# Shaping a minibinder around a tryptophan on a cytochrome c domain

A tryptophan on one of the target's helices sits at the center of this site, with a proline and a threonine to one side and a pair of arginines to the other. The target is a cytochrome c domain-containing protein from an Acidobacteriota bacterium, and the binder is a helical miniprotein of 68 residues. None of these binders has been made or assayed, so all structures and binding effects are predictions.

Target sequence: MTNPLEGSEQARLAGAKLYARECASCHGPDGAGLGKAPRLNRHDVYNAPPGTLFWVLRNGSLRRGMPSFAHLPEPQRWQIVTYLRSLRSDDQPAR

Starting binder: MYWEEFYREIGDLVAEDIVDEYPGPTLDEFADYARDFIRENMGDLSRRQFNLVFRFAIQRFREIMANQ

A model of the two together, with the target as the first chain:
Amino acid sequence: MTNPLEGSEQARLAGAKLYARECASCHGPDGAGLGKAPRLNRHDVYNAPPGTLFWVLRNGSLRRGMPSFAHLPEPQRWQIVTYLRSLRSDDQPAR
Amino acid sequence: MYWEEFYREIGDLVAEDIVDEYPGPTLDEFADYARDFIRENMGDLSRRQFNLVFRFAIQRFREIMANQ
Repeated sequence: MTNPLEGSEQARLAGAKLYARECASCHGPDGAGLGKAPRLNRHDVYNAPPGTLFWVLRNGSLRRGMPSFAHLPEPQRWQIVTYLRSLRSDDQPAR
Repeated sequence: MYWEEFYREIGDLVAEDIVDEYPGPTLDEFADYARDFIRENMGDLSRRQFNLVFRFAIQRFREIMANQ
């Protein structure tokens, strides 16, 4: 399964908005972490295969309190994946 | 931080989902479910990544069974 939106700046921007609405309350702004949920701006996340990230969003985790995002249309889940894969801390200074 | 930590987290999720859906599988049943589950849902893993996720899933399954 491949991300049909990979490399799209429009998808990245839309994904950033979706992330702020759906994810940041638990994972922090820009994936920086917020205590309960893991930091997402790390090498093994933004270099992970897009389809694996997509599965995590669809699946959620009942035991860990992460909701399933299967209710979001697939394009919106791909927009979030596109945004997550854009989170690179090693080439971009903080701020 | 280990570059493998994401794949350990994925393996944990795989095992937890399987055990929650199919209570009480044998190790052989779990292993078959896990291979099918990973291939079906995470088809873009490399062979090395697949093996990591599978091994972590087995490890998590054993932890879950040991605590029951």

Each step changes the working design, the best binder up to that point. Both chains have an Asp44, so its owner is always named.

## Phe6→Leu/Ile10→Lys/Met42→Gln

On binder helix 1, Phe6 nestles among target Asp44, Ala48, Thr52 and Leu53. Binder Ile10 and the loop residue Met42 both cover target Thr52 and Trp55. Replacing all three is predicted to be very harmful, and no reliable complex emerges. A smaller side chain at 6 and polar ones at 10 and 42 probably strip away much of the hydrophobic contact.

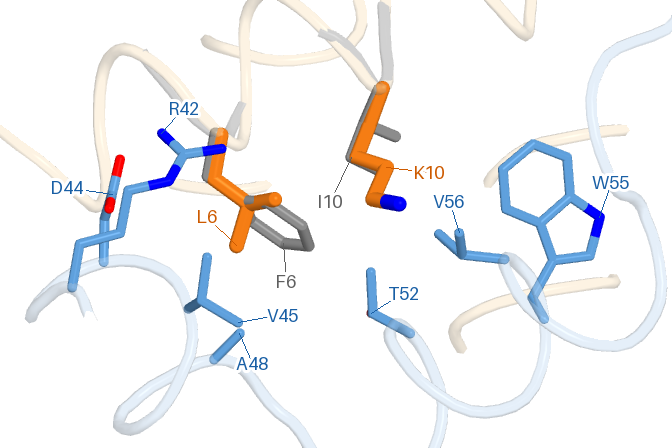
Phe6→Leu/Ile10→Lys laid onto the earlier pose, with old side chains gray, new ones orange, and target residues, including Thr52 and Trp55, blue. Here and below, any dashes link polar atoms that lie close in one sampled model; the text counts only contacts that most of the models share.

## Glu5→Val/Phe6→Tyr

Binder Glu5 only grazes target Arg42 and Asp44, while neighboring Phe6 is closely surrounded. Valine and tyrosine here are expected to reduce affinity sharply. The binder has no convincing placement, perhaps because tyrosine's hydroxyl suits the largely nonpolar pocket poorly, though valine may contribute.

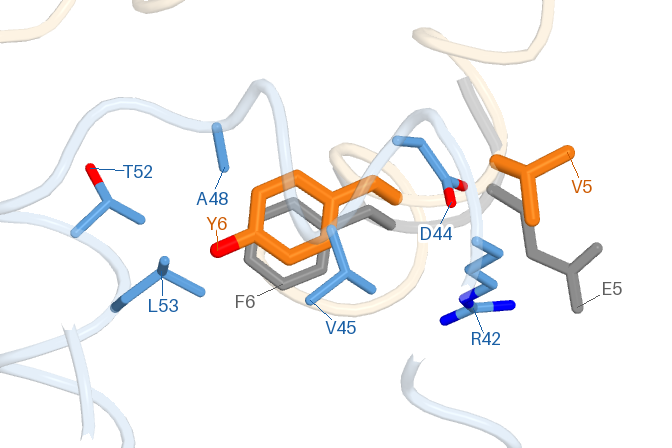
Glu5→Val/Phe6→Tyr near target Arg42, Asp44, Ala48 and Leu53.

## Glu9→Gln/Leu45→Asn

Glu9 on binder helix 1 forms a salt bridge with target Arg42, and Leu45 in the loop rests against target Pro49 and Thr52. The two amides are predicted to be strongly harmful. No dependable binding mode remains, plausibly because a charge pair and a nonpolar contact go together.

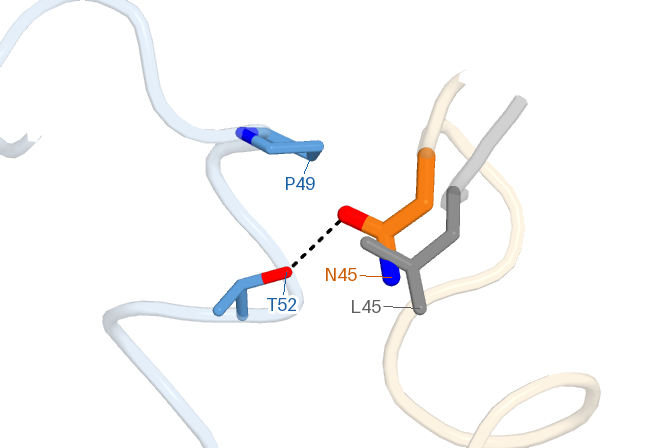
Leu45→Asn beside target Pro49 and Thr52.

## Asp20→Lys/Asp44→Leu

Binder Asp20 pairs with target Arg63. The binder's Asp44, in the loop, hydrogen-bonds to the backbone of target Gly51 and Thr52 and to the Thr52 side chain. These changes are expected to reduce affinity greatly, leaving the pose uncertain. Lysine probably repels the arginine, and leucine's side chain cannot accept hydrogen bonds.

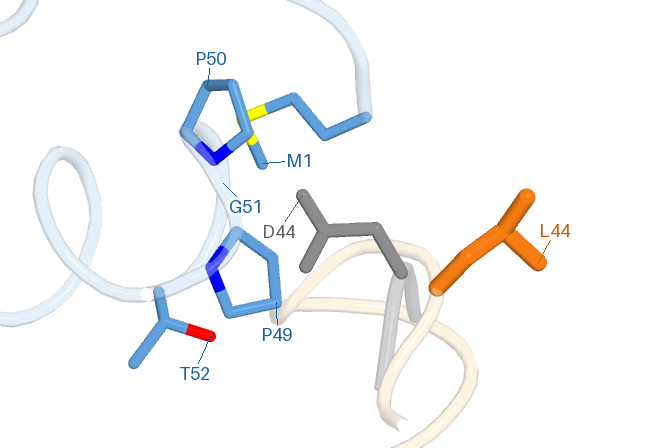
Binder Asp44→Leu by target Pro49, Gly51 and Thr52.

## Leu13→Gln/Val14→Pro

Within binder helix 1, Leu13 leans on target Trp55 and Val14 just reaches it. This step is predicted to be severely harmful and yields no trustworthy complex. Proline may break the helix, while glutamine offers the indole ring a more polar neighbor.

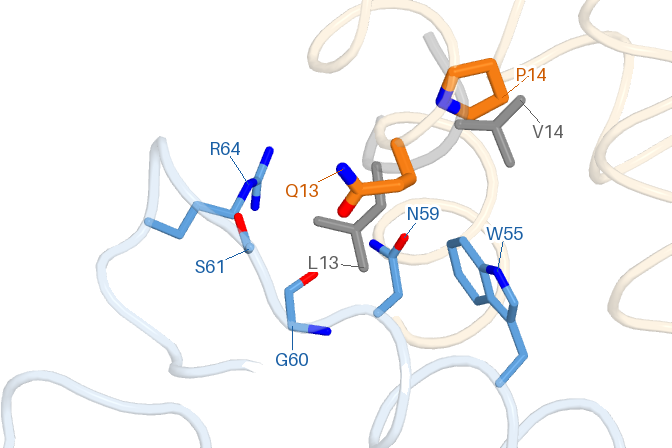
Leu13→Gln/Val14→Pro laid onto the earlier pose, near target Trp55, Asn59 and Ser61.

## Tyr7→Arg/Ile10→Val/Met42→Lys

Binder Tyr7 lies against target Pro49, and Ile10 and Met42 meet target Thr52 and Trp55. The combination is expected to reduce affinity by a wide margin. With no credible pose the cause is unclear, but two new positive charges facing mostly nonpolar surface are plausible suspects.

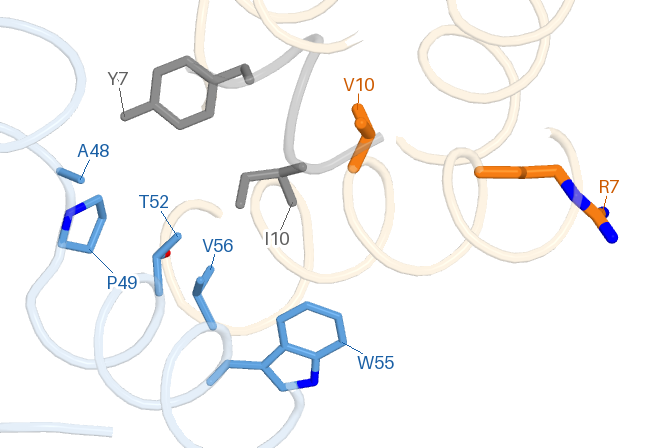
Tyr7→Arg/Ile10→Val facing target Pro49, Thr52 and Trp55.

## Trp3→His/Leu13→Met

Near the binder's N terminus, Trp3 hardly reaches target Asp44, while Leu13 contacts target Trp55. This pair is predicted to be very helpful and joins the working design. His3 settles against target His43, and Met13 keeps Trp55 while adding target Ser61, although binder Phe6 and Ile10 lose target Thr52. Methionine's flexible reach, histidine's new contact or both could explain the gain.

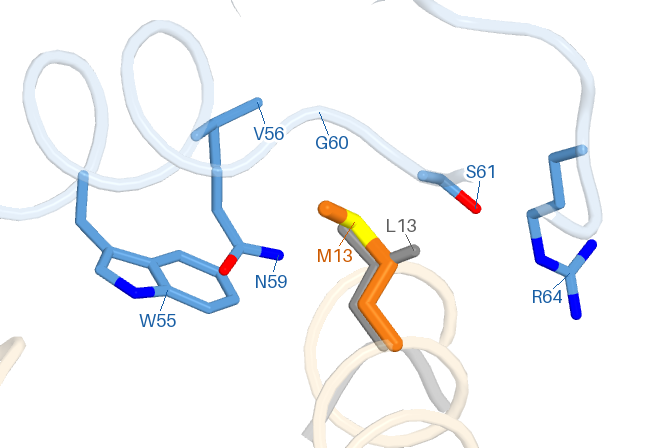
Leu13→Met among target Trp55, Ser61 and Arg64.

## Leu45→Met/Gln49→Arg

Binder Leu45 spans target Pro49 and Thr52, and Gln49 on binder helix 3 also meets that proline. The changes are expected to reduce affinity substantially and are dropped. Arg49 keeps the proline contact and hydrogen-bonds to the backbone of target Asn47, but Met45 holds only Thr52, and the binder's Asp44 loses its hydrogen bonds to that threonine. A loosened loop seems to outweigh the contacts gained along helix 1.

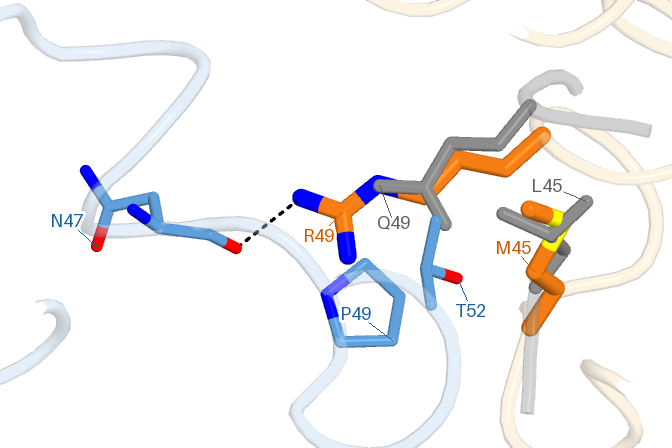
Leu45→Met/Gln49→Arg with target Asn47, Pro49 and Thr52.

## Glu9→Leu/Leu45→Val

Binder Glu9 is the partner of target Arg42, and Leu45 covers target Pro49 and Thr52. The step is predicted to be harmful and is not kept. Leu9 trades the salt bridge for contact with target Arg64, and Val45 scarcely reaches its neighbors. Valine is probably too short, though the lost charge may matter too.

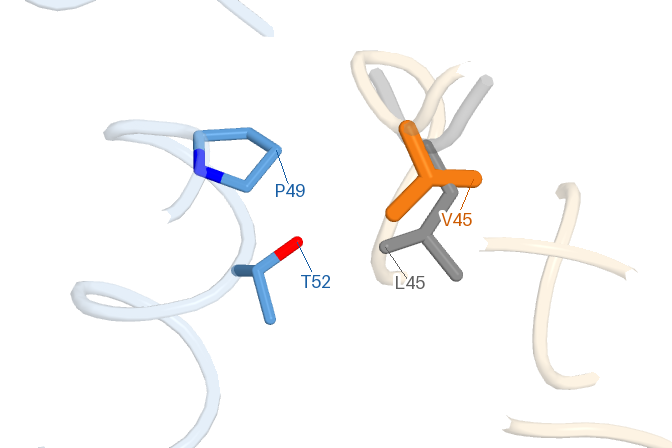
Leu45→Val opposite target Pro49 and Thr52.

## Tyr2→Lys/Ile10→His/Met42→Ile

Binder Tyr2 brushes target Asp44, Ile10 touches target Trp55, and Met42 lies across target Thr52 and Trp55. Together the replacements are predicted to be highly harmful, with no well-defined complex. Histidine may be too polar here, and branched isoleucine may lack methionine's reach.

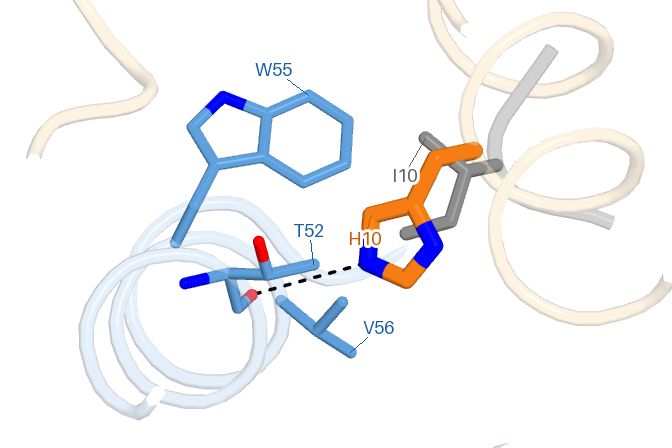
Ile10→His near target Thr52, Trp55 and Val56.

## Glu16→Asp/Leu45→Gln

Glu16 on binder helix 1 runs along target Arg63 and pairs with Arg64, while Leu45 sits on target Pro49 and Thr52. These changes are expected to reduce affinity steeply. Asp16 switches its salt bridge to Arg63, Gln45 makes little contact, and the binder's Asp44 again loses its hydrogen bonds to Thr52. Every replacement of Leu45 accompanies a loss, suggesting that leucine's shape and hydrophobicity both help seat the loop.

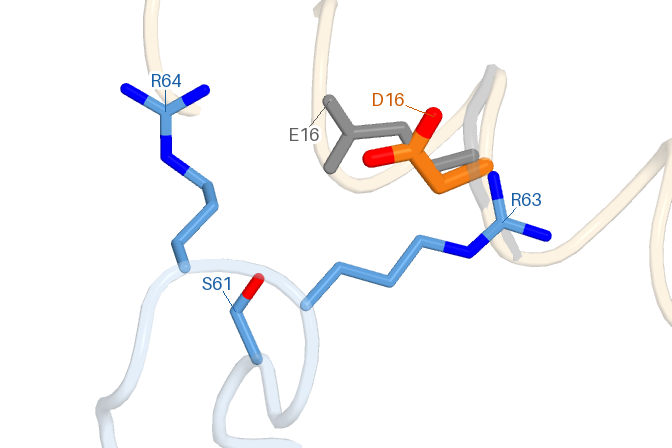
Glu16→Asp beside target Ser61, Arg63 and Arg64.

## Phe6→Tyr/Met13→Gly

Binder Phe6 now sits among target Asp44, Val45, Ala48 and Leu53, and Met13 spans target Trp55 and Ser61. The pair is predicted to be very harmful, and the binder cannot be placed reliably. Glycine removes a side chain and may weaken the helix, while tyrosine may again fit poorly.

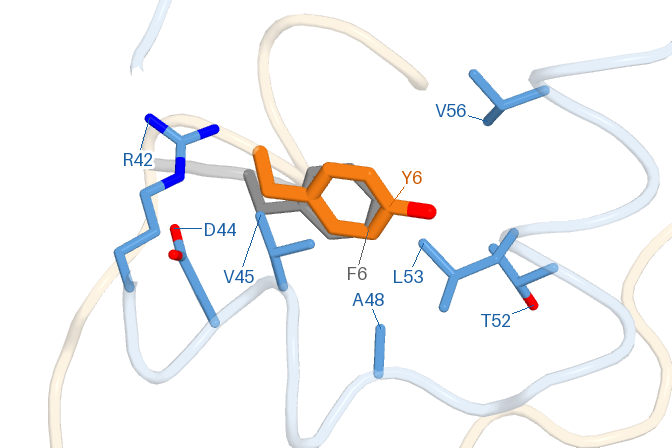
Phe6→Tyr among target Asp44, Val45, Ala48 and Leu53.

## Tyr2→Pro/Asp12→Glu

Binder Tyr2 only skims target Asp44, and Asp12 on helix 1 forms a salt bridge with target Arg64. Expected to enhance affinity, both changes enter the working design. The new residues keep the same partners, and binder Phe6 gains target Val56. The contacts explain little, but glutamate favors helices more than aspartate does and proline suits a helix start, so helix 1 may be steadier.

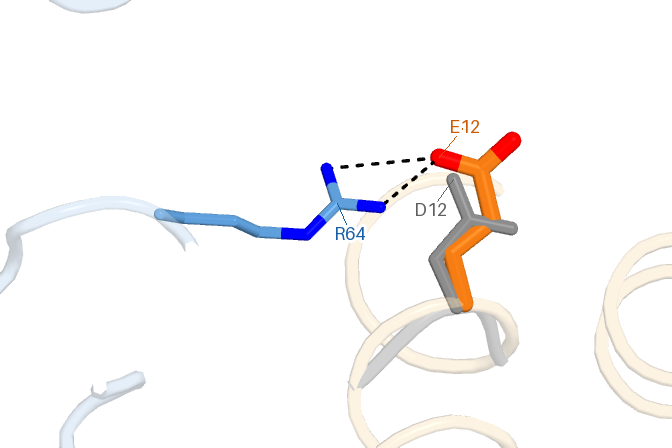
Asp12→Glu next to target Arg64.

## His3→Arg/Glu4→Asn/Glu16→Val

Binder His3 rests on target His43, Glu4 grazes target Asp44, and Glu16 pairs with target Arg64. The trio is predicted to be harmful and is set aside. Arg3 lands near target Arg95, Val16 touches target Arg63 without a salt bridge, and binder Ile10 shifts from target Trp55 to Val56. Poorer charge matching is a likely cause.

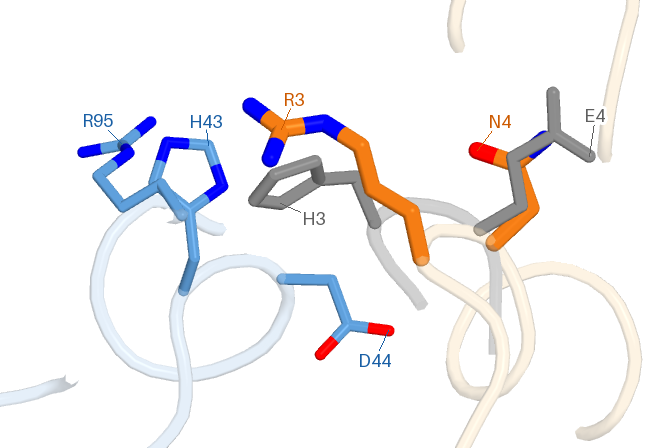
His3→Arg/Glu4→Asn with target His43, Asp44 and Arg95.

## Asp20→Trp/Met42→Glu

Binder Asp20 makes a salt bridge with target Arg63, and Met42 shields target Thr52 and Trp55. This step is expected to reduce affinity drastically, and no credible pose results. It probably both breaks a charge pair and presses a carboxylate against nonpolar surface.

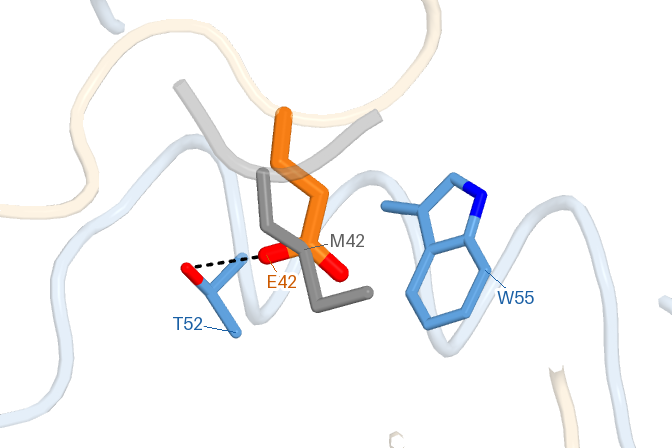
Met42→Glu by target Thr52 and Trp55.

## Asp17→His/Asn41→Tyr

Asp17 on binder helix 1 hydrogen-bonds to target Asn59, and Asn41 on helix 2 borders target Trp55. The changes are predicted to be strongly harmful. Yet His17 keeps the hydrogen bond, and Tyr41 touches both Trp55 and target Arg58. The larger rings may displace their neighbors, since binder Phe6 loses target Val56, Ile10 loses Trp55, and binder Asp44 loses its packing against target Gly51.

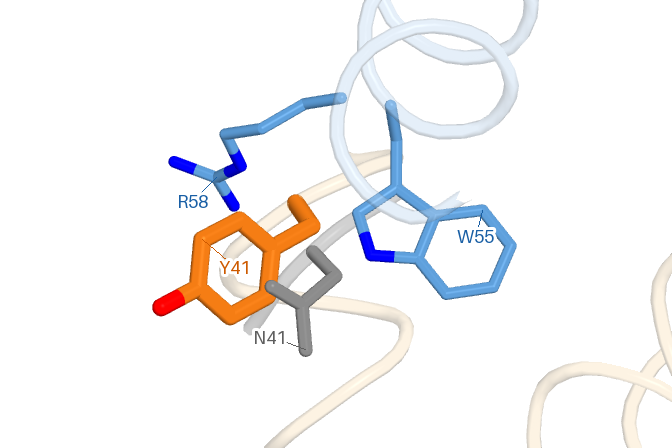
Asn41→Tyr alongside target Trp55 and Arg58.

## Pro2→Asp/Phe37→Ile/Asp44→Tyr

Binder Pro2 lies at the fringe by target Asp44, Phe37 on helix 2 meets target Trp55, and the binder's Asp44 bonds to target Gly51 and Thr52. The set is expected to reduce affinity greatly. Asp2 has no lasting contact and Ile37 keeps Trp55, but Tyr44 abandons the hydrogen bonds and touches target Thr2 instead. Aspartate probably caps the start of the target helix, a role tyrosine fills poorly.

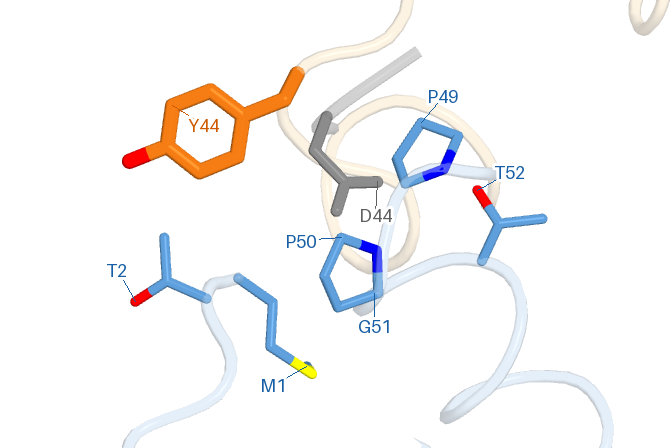
Binder Asp44→Tyr near target Thr2, Pro49, Gly51 and Thr52.

## Ile10→Val/Val14→Ala/Gln59→Glu

Binder Ile10 contacts target Trp55, Val14 skirts it, and Gln59 on helix 3 has no steady partner on the target. The step is predicted to be helpful, and all three changes are carried forward. Val10 meets target Thr52 instead, Ala14 stays marginal, Glu59 remains off the interface, and binder Tyr7 regains target Pro49. Smaller side chains may let helix 1 settle better, though alanine's helix preference or the added negative charge could also contribute.

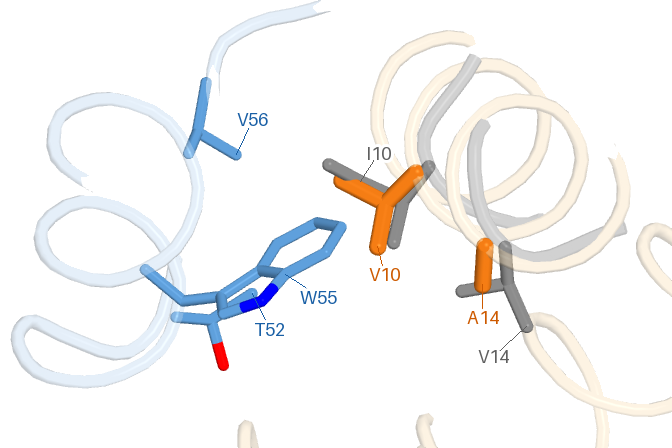
Ile10→Val/Val14→Ala facing target Thr52, Trp55 and Val56.

## Pro2→Ser/Met13→Trp/Asp20→Gln

Binder Pro2 brushes target Asp44, Met13 now touches target Trp55, Ser61 and Arg64, and Asp20 pairs with target Arg63. These changes are expected to reduce affinity sharply and are discarded. Ser2 stays peripheral and Trp13 adds target Val56 and Met66, but Gln20 loses the salt bridge and binder Tyr7 leaves target Pro49. The extra contacts apparently cannot offset the lost charge pair, or the bulky indole itself may crowd the site.

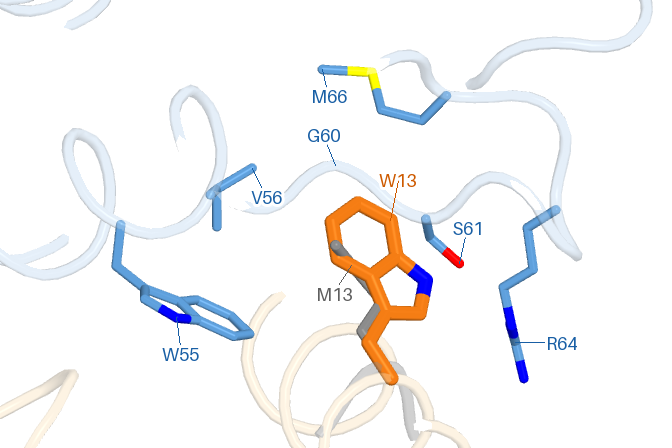
Met13→Trp among target Trp55, Val56, Ser61, Arg64 and Met66.

## The resulting design

The best design overall carries Tyr2→Pro/Trp3→His/Ile10→Val/Asp12→Glu/Leu13→Met/Val14→Ala/Gln59→Glu. Its modelled interface is confident, and the changes together are expected to enhance affinity greatly over the start.

Final binder: MPHEEFYREVGEMAAEDIVDEYPGPTLDEFADYARDFIRENMGDLSRRQFNLVFRFAIERFREIMANQ

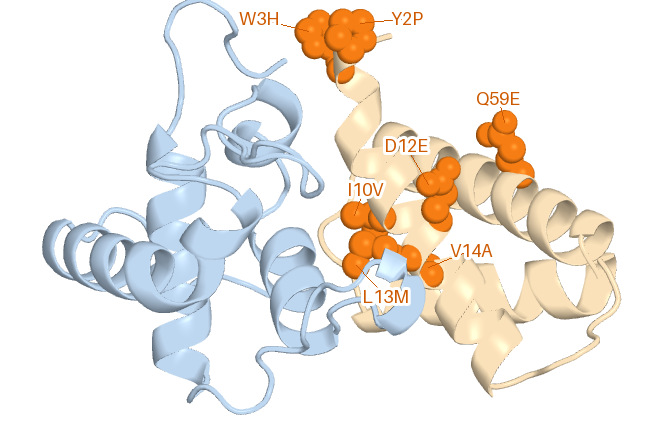
The whole final complex, with the target pale blue, the binder pale orange, and side chains that differ from the start as orange spheres.

## What this target wants from a binder

Every step combines changes, so the preferences of single positions are inferences. The predictions favor a mostly nonpolar collar around target Trp55, made of flexible methionines at binder positions 13 and 42 together with Phe37 and Asn41, and small side chains nearby at 10 and 14. They also favor phenylalanine at 6, in the pocket by target Ala48 and Leu53, and histidine at 3 against target His43.

In the binder loop, the favored pair is aspartate at 44, bonding to target Gly51 and Thr52, and leucine at 45, covering target Pro49. Along helix 1, acids at 9, 12, 16 and 20 answer target Arg42, Arg63 and Arg64, while Asp17 bonds to target Asn59.

The predictions disfavor removing those acids, placing positive charge near the target's arginines, putting polar residues at 10, 13, 42 or 45, and setting proline or glycine in the middle of helix 1. Bulkier side chains that add contacts are also disfavored when existing anchors are lost along the way.